A nanobody against bacterial ribosomal protein uL24

The target is uL24, a protein of the large subunit of the bacterial ribosome.

Target sequence: MRKIRKGDEVVVIAGKDKGRRGTVLRVVDDERVVVEGINKVKKHQRPNPLKGTTGGIIEKEMPIHVSNVAIFNPHTQKPDRVGFKILEDKRKVRYFKSNGEVIDV

The site spans several of its strands and neighbouring loops, where charged side chains mix with nonpolar ones. The binder is a 118-residue nanobody.

Starting binder: QVQLVETGGGLVQAGGSLRLSCATSGFTVSKALTGWYRQAPGKERELVASITRLGRIIYADSVKGRFTISRDNAKNTISLEMNSLKPDDTAVYYCNILKPGDPDNNNWGQGTQVTVSS

Backbone model:
Amino acid sequence: MRKIRKGDEVVVIAGKDKGRRGTVLRVVDDERVVVEGINKVKKHQRPNPLKGTTGGIIEKEMPIHVSNVAIFNPHTQKPDRVGFKILEDKRKVRYFKSNGEVIDV
Amino acid sequence: QVQLVETGGGLVQAGGSLRLSCATSGFTVSKALTGWYRQAPGKERELVASITRLGRIIYADSVKGRFTISRDNAKNTISLEMNSLKPDDTAVYYCNILKPGDPDNNNWGQGTQVTVSS
Repeated sequence: MRKIRKGDEVVVIAGKDKGRRGTVLRVVDDERVVVEGINKVKKHQRPNPLKGTTGGIIEKEMPIHVSNVAIFNPHTQKPDRVGFKILEDKRKVRYFKSNGEVIDV
Repeated sequence: QVQLVETGGGLVQAGGSLRLSCATSGFTVSKALTGWYRQAPGKERELVASITRLGRIIYADSVKGRFTISRDNAKNTISLEMNSLKPDDTAVYYCNILKPGDPDNNNWGQGTQVTVSS
């Protein structure tokens, strides 16, 4: 069960983007995520007349390791850690460790 | 600059309903973490509900099933529908926009008073 999922708000806790917050756009694998506005690189895109693209330099968010991000807790408005618990209806959900509030709806 | 104006507060009897609205300008609400917070006298400000950029909603346990947060991207507004109100819901309610990127991108409205009488 993954601690960080698509749609999560996260704070970068290490590296060049440390302190910045963004939304997880996708989970690449067990160890890497893509976060909006984070780890942007410039890529040269070749022209493709069949698609109507003229090419040039574009910016693209590249994957970062999940150890470099922390969940953003909207209750405290601070970075936090993720725990797992089983609700009364038997659903297994994530919760914010600092205050015990459920993350999953 | 981001501006937030809350409306819809007032006095209501227990069991009643109110709908809060937050008119926003200076930023597109669909591109930010948005939410409603509240502060009762002598207490710290607490989350009521939030909507992430991709539409995930988080509610405080104390309001689940009674309150509904929504976002209208065309009107650039954030709303909180409050049903089955209790005296414990009495507080000043604040709209919040937290823009992505730098940590100082945190914007609050002036607040609207909600008073629930028993």

Residues are numbered sequentially along each chain, not by an antibody scheme. At the start, the binder's CDR2 lies against the target's Lys6 to Glu9, Thr23 and Glu36. CDR3 runs along the target's Arg20 and Arg21, and framework residues meet its Pro74, His75 and Gln77.

Every structure and outcome here is computed, and none is measured. Each mutant carries replacements in the binder and is compared with the working design, the best design up to that point.

Mutant 1. L33Y replaces a CDR1 leucine that packs against the target's Glu9 and Phe72. The mutant is predicted to bind more weakly and is dropped. Tyr33 touches Glu9 but not Phe72, and the binder's Tyr37 loses its hydrogen bond to target Gln77. The rigid ring probably fits this space less well than an aliphatic chain.

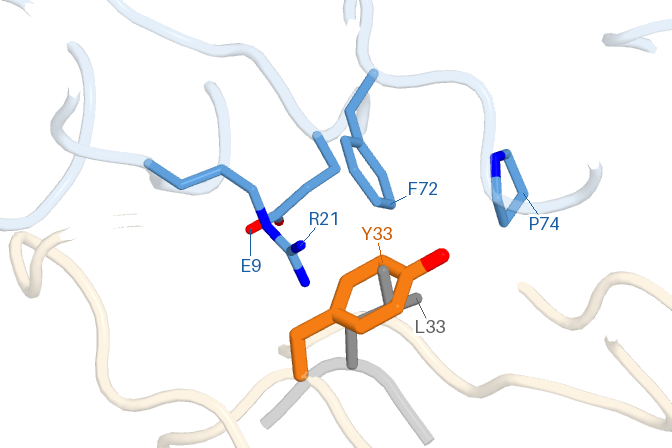
L33Y near Glu9, Arg21, Phe72 and Pro74, with the old side chain gray, the new one orange and target residues blue. Each close-up shows one of several predicted models, with close polar atoms joined by dashes; some don't hold up in repeat predictions, and the text doesn't count them.

Mutant 2. L98N alters a CDR3 leucine that rests on the target's Arg21 and Phe72 and hydrogen-bonds to Arg21 through its backbone. Computed binding goes down sharply, so Leu98 stays. Asn98 still contacts and hydrogen-bonds to Arg21, but it leaves Phe72, and the binder's Lys99 loses its backbone bond to Arg21. In this setting, the amide apparently does not make up for those losses.

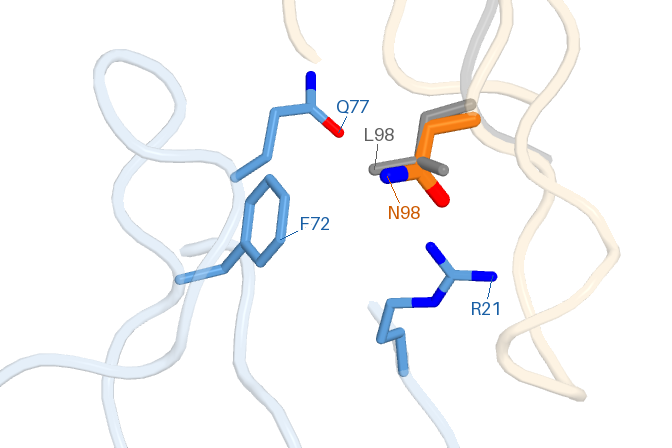
L98N with the target's Arg21, Phe72 and Gln77.

Mutant 3. P100L replaces a CDR3 proline that only grazes target Arg21. The change is predicted to be tolerated, without gain, and is not kept. Leu100 lies against target Gly22, while the binder's Asp102 loses its salt bridge to Arg20. Gains and losses may cancel.

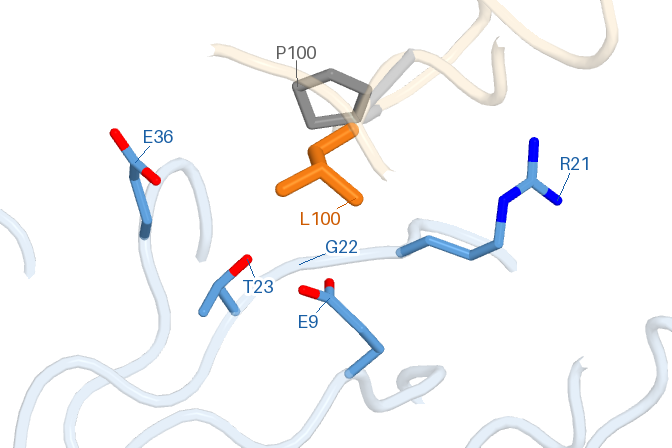
P100L with the target's Glu9, Arg21, Gly22, Thr23 and Glu36.

Mutant 4. S50T adds a methyl group to a CDR2 serine that makes only slight contact with target Pro74. This is predicted to be very damaging, and the serine stays. Thr50 is just as marginal a contact, and the binder's Thr52 comes off target Glu9. The contacts do little to explain so large an effect.

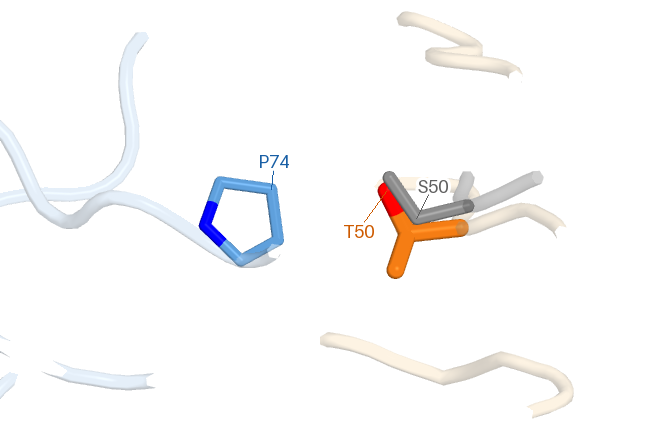
S50T beside the target's Pro74.

Mutant 5. L54H replaces a CDR2 leucine lying across the target's Lys6, Gly7 and Thr23. The mutant ranks far worse and is discarded. His54 keeps Gly7 and Thr23 but loses Lys6. A flat, polar ring is likely a poorer match than leucine for the nonpolar parts of these residues.

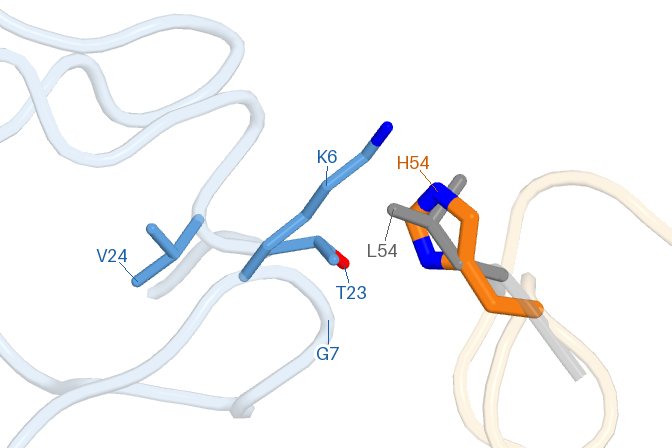
L54H with the target's Lys6, Gly7, Thr23 and Val24.

Mutant 6. T52V+R56Q changes two CDR2 residues. Thr52 packs against target Glu9, while Arg56 forms a salt bridge with target Asp8 and sits near the like-charged Arg94. The pair is predicted to diminish binding and is not kept. Val52 has no stable contact, and Gln56 trades the salt bridge for a hydrogen bond to the backbone of target Ile103. Weaker engagement of the acidic Asp8 and Glu9 is a plausible cause, though neither replacement can be singled out.

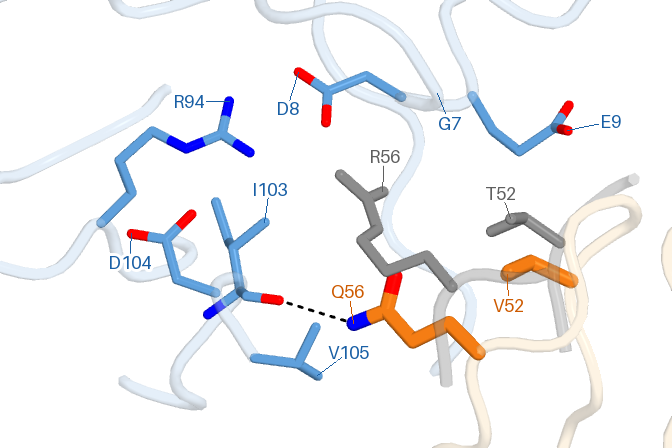
T52V+R56Q with the target's Gly7 to Glu9, Arg94 and Ile103 to Val105.

Mutant 7. D102S removes the CDR3 carboxylate that pairs with target Arg20. Computed binding is essentially unchanged, and Asp102 is retained. Ser102 makes a backbone hydrogen bond to target Arg21 instead. The salt bridge seems dispensable, perhaps because water competes well for such charges.

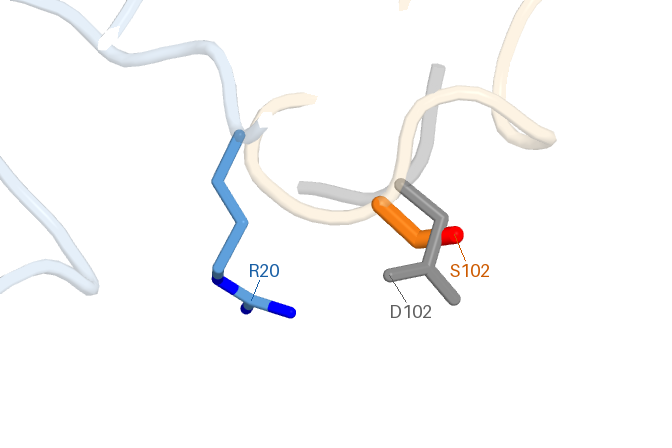
D102S beside the target's Arg20.

Mutant 8. T52K+N106H replaces the threonine on target Glu9 and a CDR3 asparagine that hydrogen-bonds to target Gln77. The mutant ranks far worse and is set aside. The model finds no reliable placement for the binder, so new contacts cannot be read. Either larger side chain could be disrupting the fit.

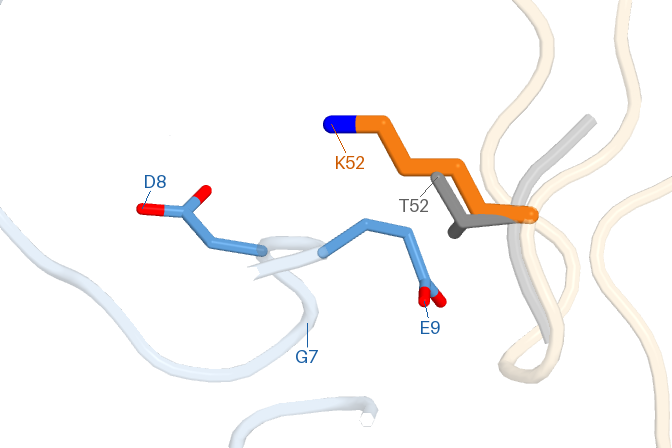
T52K, one of the two replacements, with the target's Gly7, Asp8 and Glu9.

Mutant 9. K99R alters a CDR3 lysine whose backbone hydrogen-bonds to target Arg21. Predicted binding stays about level, and the working design is unchanged. Arg99 makes the same bond, as expected when the contact uses the main chain and the charge is conserved.

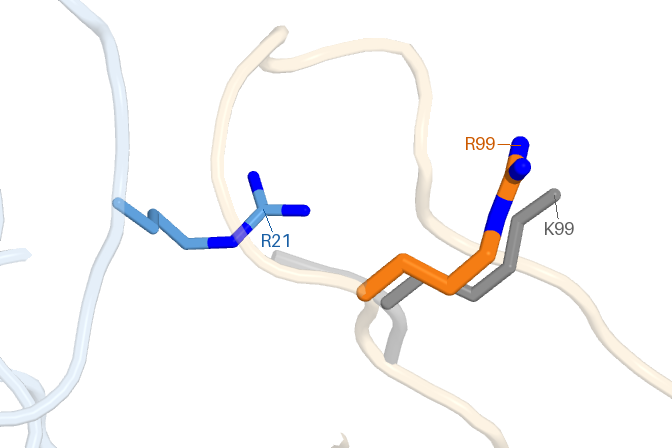
K99R beside the target's Arg21.

Mutant 10. I58Y replaces a CDR2 isoleucine that touches target Pro74. The mutant is predicted to bind more tightly and becomes the working design. Tyr58 keeps Pro74, reaches the target's Phe96, Ile103 and Val105, and hydrogen-bonds to the Ile103 backbone. The binder's Arg56 also gains Val105, although some packing elsewhere is lost. The ring probably covers a nonpolar patch beyond isoleucine's reach, with the hydroxyl anchoring it.

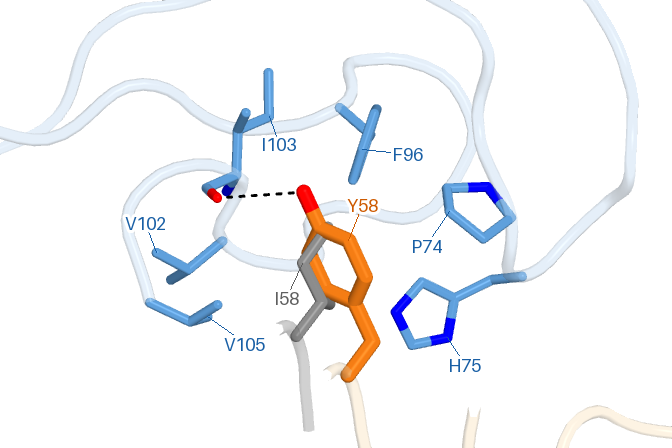
I58Y with the target's Pro74, His75, Phe96, Val102, Ile103 and Val105.

Mutant 11. Y58L+L98G shrinks both the tyrosine on that patch and the leucine on the target's Arg21 and Phe72. Computed binding goes down, and neither replacement is kept. Leu58 reaches only Pro74, while Gly98 merely brushes the target's Glu9 and Arg21. Both positions give up nonpolar contact, so either may contribute.

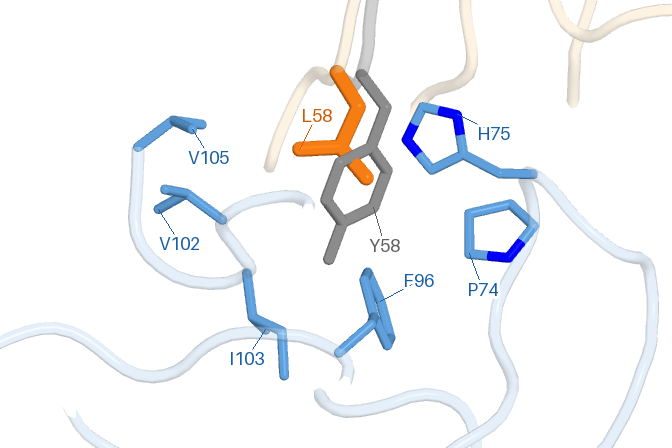
Y58L, one of the two replacements, with the target's Pro74, His75, Phe96, Val102, Ile103 and Val105.

Mutant 12. L33M replaces the CDR1 leucine, which in the working design packs only against target Phe72. The mutant ranks about the same and is not adopted. Met33 holds Phe72 and adds the target's Glu9 and Pro74. Its flexible chain seems to fit where tyrosine does not, but wider contact alone brings no predicted gain.

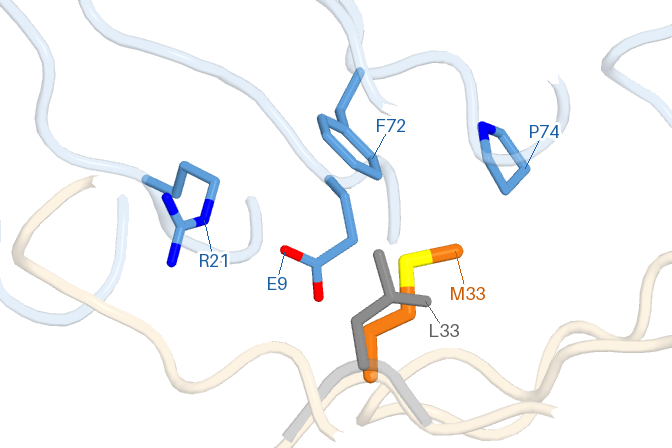
L33M with the target's Glu9, Arg21, Phe72 and Pro74.

Mutant 13. Y58M replaces the tyrosine that spans the target's Pro74, Phe96, Ile103 and Val105. Weaker binding is predicted, so Tyr58 stays. Met58 preserves much of the packing but misses Val105 and the hydrogen bond to the Ile103 backbone. Nonpolar reach alone appears insufficient, which suggests a role for the ring's shape, its hydroxyl or both.

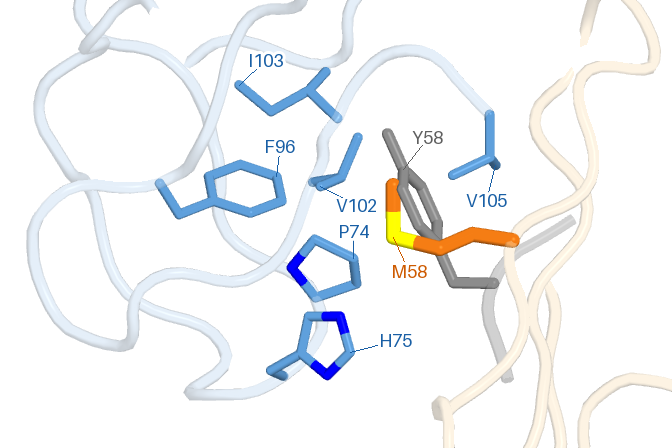
Y58M with the target's Pro74, His75, Phe96, Val102, Ile103 and Val105.

Mutant 14. L33M+L98N replaces two leucines that both touch target Phe72, with Leu98 also resting on Arg21. Together they are predicted to boost binding, and both enter the working design. Met33 contacts the target's Glu9, Phe72 and Pro74, while Asn98 packs only against Arg21. The binder's Arg45 gains a backbone hydrogen bond to target Gln77, and its Tyr37 loses a bond to the same residue. L33M alone is neutral, and L98N is very damaging in the starting design, so the value of Asn98 depends on context. Met33 may compensate for the smaller side chain at 98, but Tyr58, absent from mutant 2, could also matter.

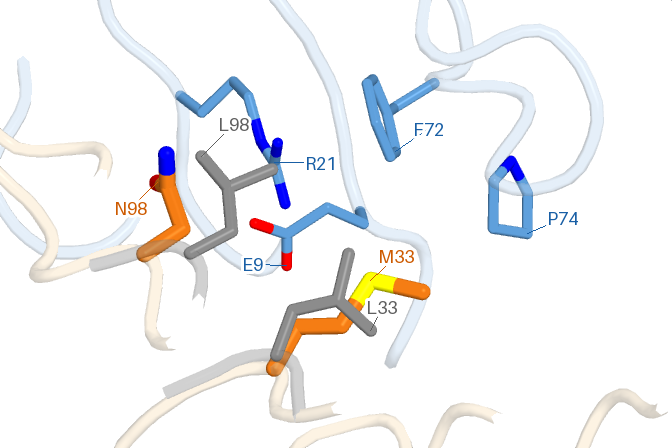
L33M+L98N with the target's Glu9, Arg21, Phe72 and Pro74.

Mutant 15. S50Y+G101N enlarges the serine at the edge of target Pro74 and a CDR3 glycine whose backbone bonds to target Arg20. Computed binding falls steeply, and the pair is dropped. Tyr50 hydrogen-bonds to the target's Glu9 and Arg21 and packs against Glu9 and Pro74. Asn101 keeps the Arg20 bond and touches target Gly37. These added contacts do not explain the loss. Crowding at position 50 would agree with mutant 4, but the loop may also need glycine's flexibility.

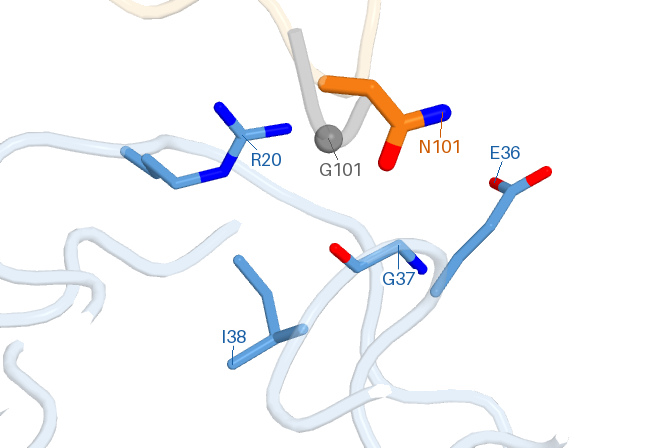
G101N, one of the two replacements, with the target's Arg20, Glu36, Gly37 and Ile38.

Mutant 16. R56I removes the arginine that pairs with target Asp8, packs against Val105 and lies near Arg94. The mutant is predicted to bind much more weakly, so Arg56 remains. Ile56 only skims the target's Ile103 and Val105. The arginine's salt bridge and reach appear to outweigh any repulsion from Arg94, consistent with mutant 6.

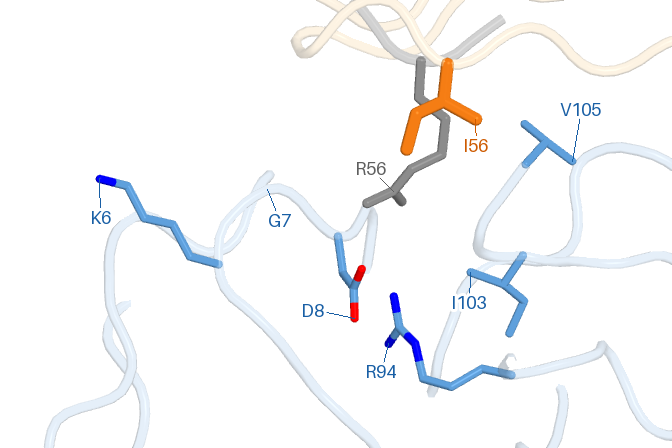
R56I with the target's Lys6, Gly7, Asp8, Arg94, Ile103 and Val105.

Mutant 17. R53K+P100D replaces a CDR2 arginine, which touches target Thr23 and pairs with Glu36, and a proline that now packs against Glu36. The combination is predicted to be strongly damaging and is discarded. Lys53 preserves the salt bridge. Asp100 leaves Glu36 and bonds through its backbone to target Arg20, while the binder's Gly101 and Pro103 lose their Arg20 contacts. An acid near Glu36 may displace CDR3, but a cost from the lysine cannot be excluded.

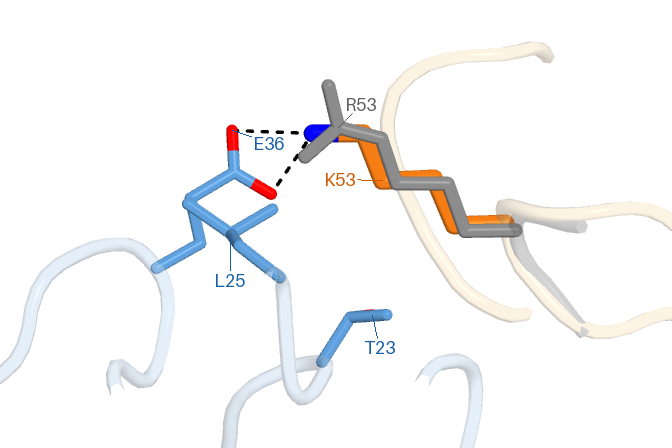
R53K, one of the two replacements, with the target's Thr23, Leu25 and Glu36.

Mutant 18. K99S shortens a CDR3 lysine that by now has no stable target contact. The replacement is predicted to be advantageous and is kept. Ser99 itself only brushes target Arg21. Elsewhere, the binder's Tyr37 regains its hydrogen bond to Gln77, Thr52 returns to Glu9, and the Arg53 backbone bonds to Glu9, while a few other contacts lapse. The benefit is probably indirect: removing a positive charge near the target's Arg20 and Arg21 may let the binder settle better.

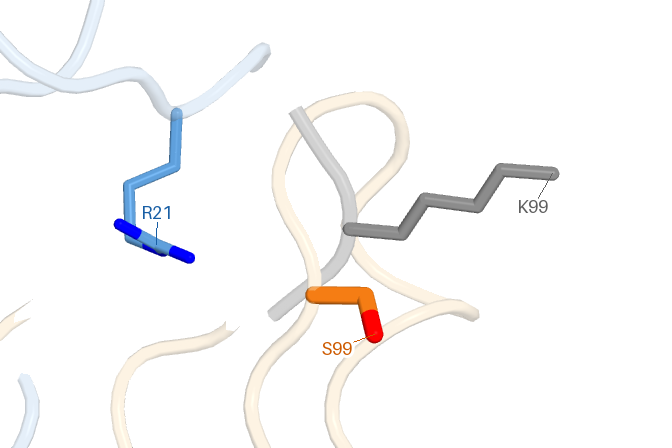
K99S beside the target's Arg21.

The best design overall is mutant 18, which carries L33M+I58Y+L98N+K99S. It ranks far better than the start, and its interface is predicted with confidence.

Final binder: QVQLVETGGGLVQAGGSLRLSCATSGFTVSKAMTGWYRQAPGKERELVASITRLGRIYYADSVKGRFTISRDNAKNTISLEMNSLKPDDTAVYYCNINSPGDPDNNNWGQGTQVTVSS

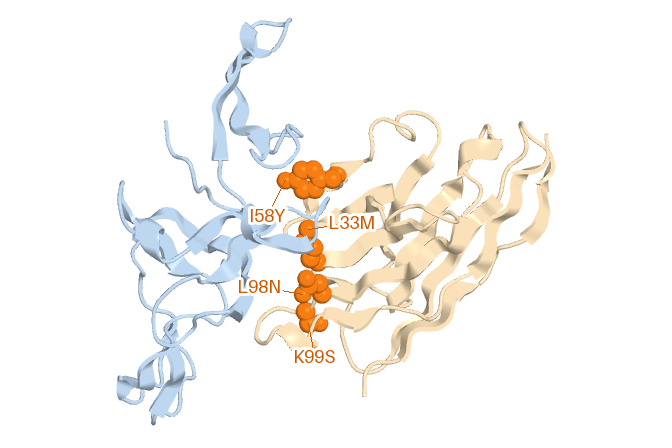
The final complex, with the target pale blue, the binder pale orange and the side chains that differ from the start as orange spheres.

The predictions favor a tyrosine at binder position 58, covering the target's Pro74, Phe96, Ile103 and Val105 and bonding to the Ile103 backbone. Beside it, they favor Arg56 paired with target Asp8, Leu54 across Lys6, Gly7 and Thr23, and a small serine at 50. Target Phe72 appears to suit a flexible nonpolar residue at 33, and Asn98 against target Arg21 is favored only in designs that also have Met33 and Tyr58. At 99, serine is preferred to lysine.

The best design also keeps Thr52 on target Glu9, Arg53 paired with Glu36, and Tyr37, Asn96, Asn106 and Trp108 around Gln77, although no mutant isolates their value. The salt bridge to target Arg20 looks optional. The predictions argue against tyrosine at 33, histidine at 54, a larger residue at 50, an uncharged one at 56 and an aliphatic one at 58.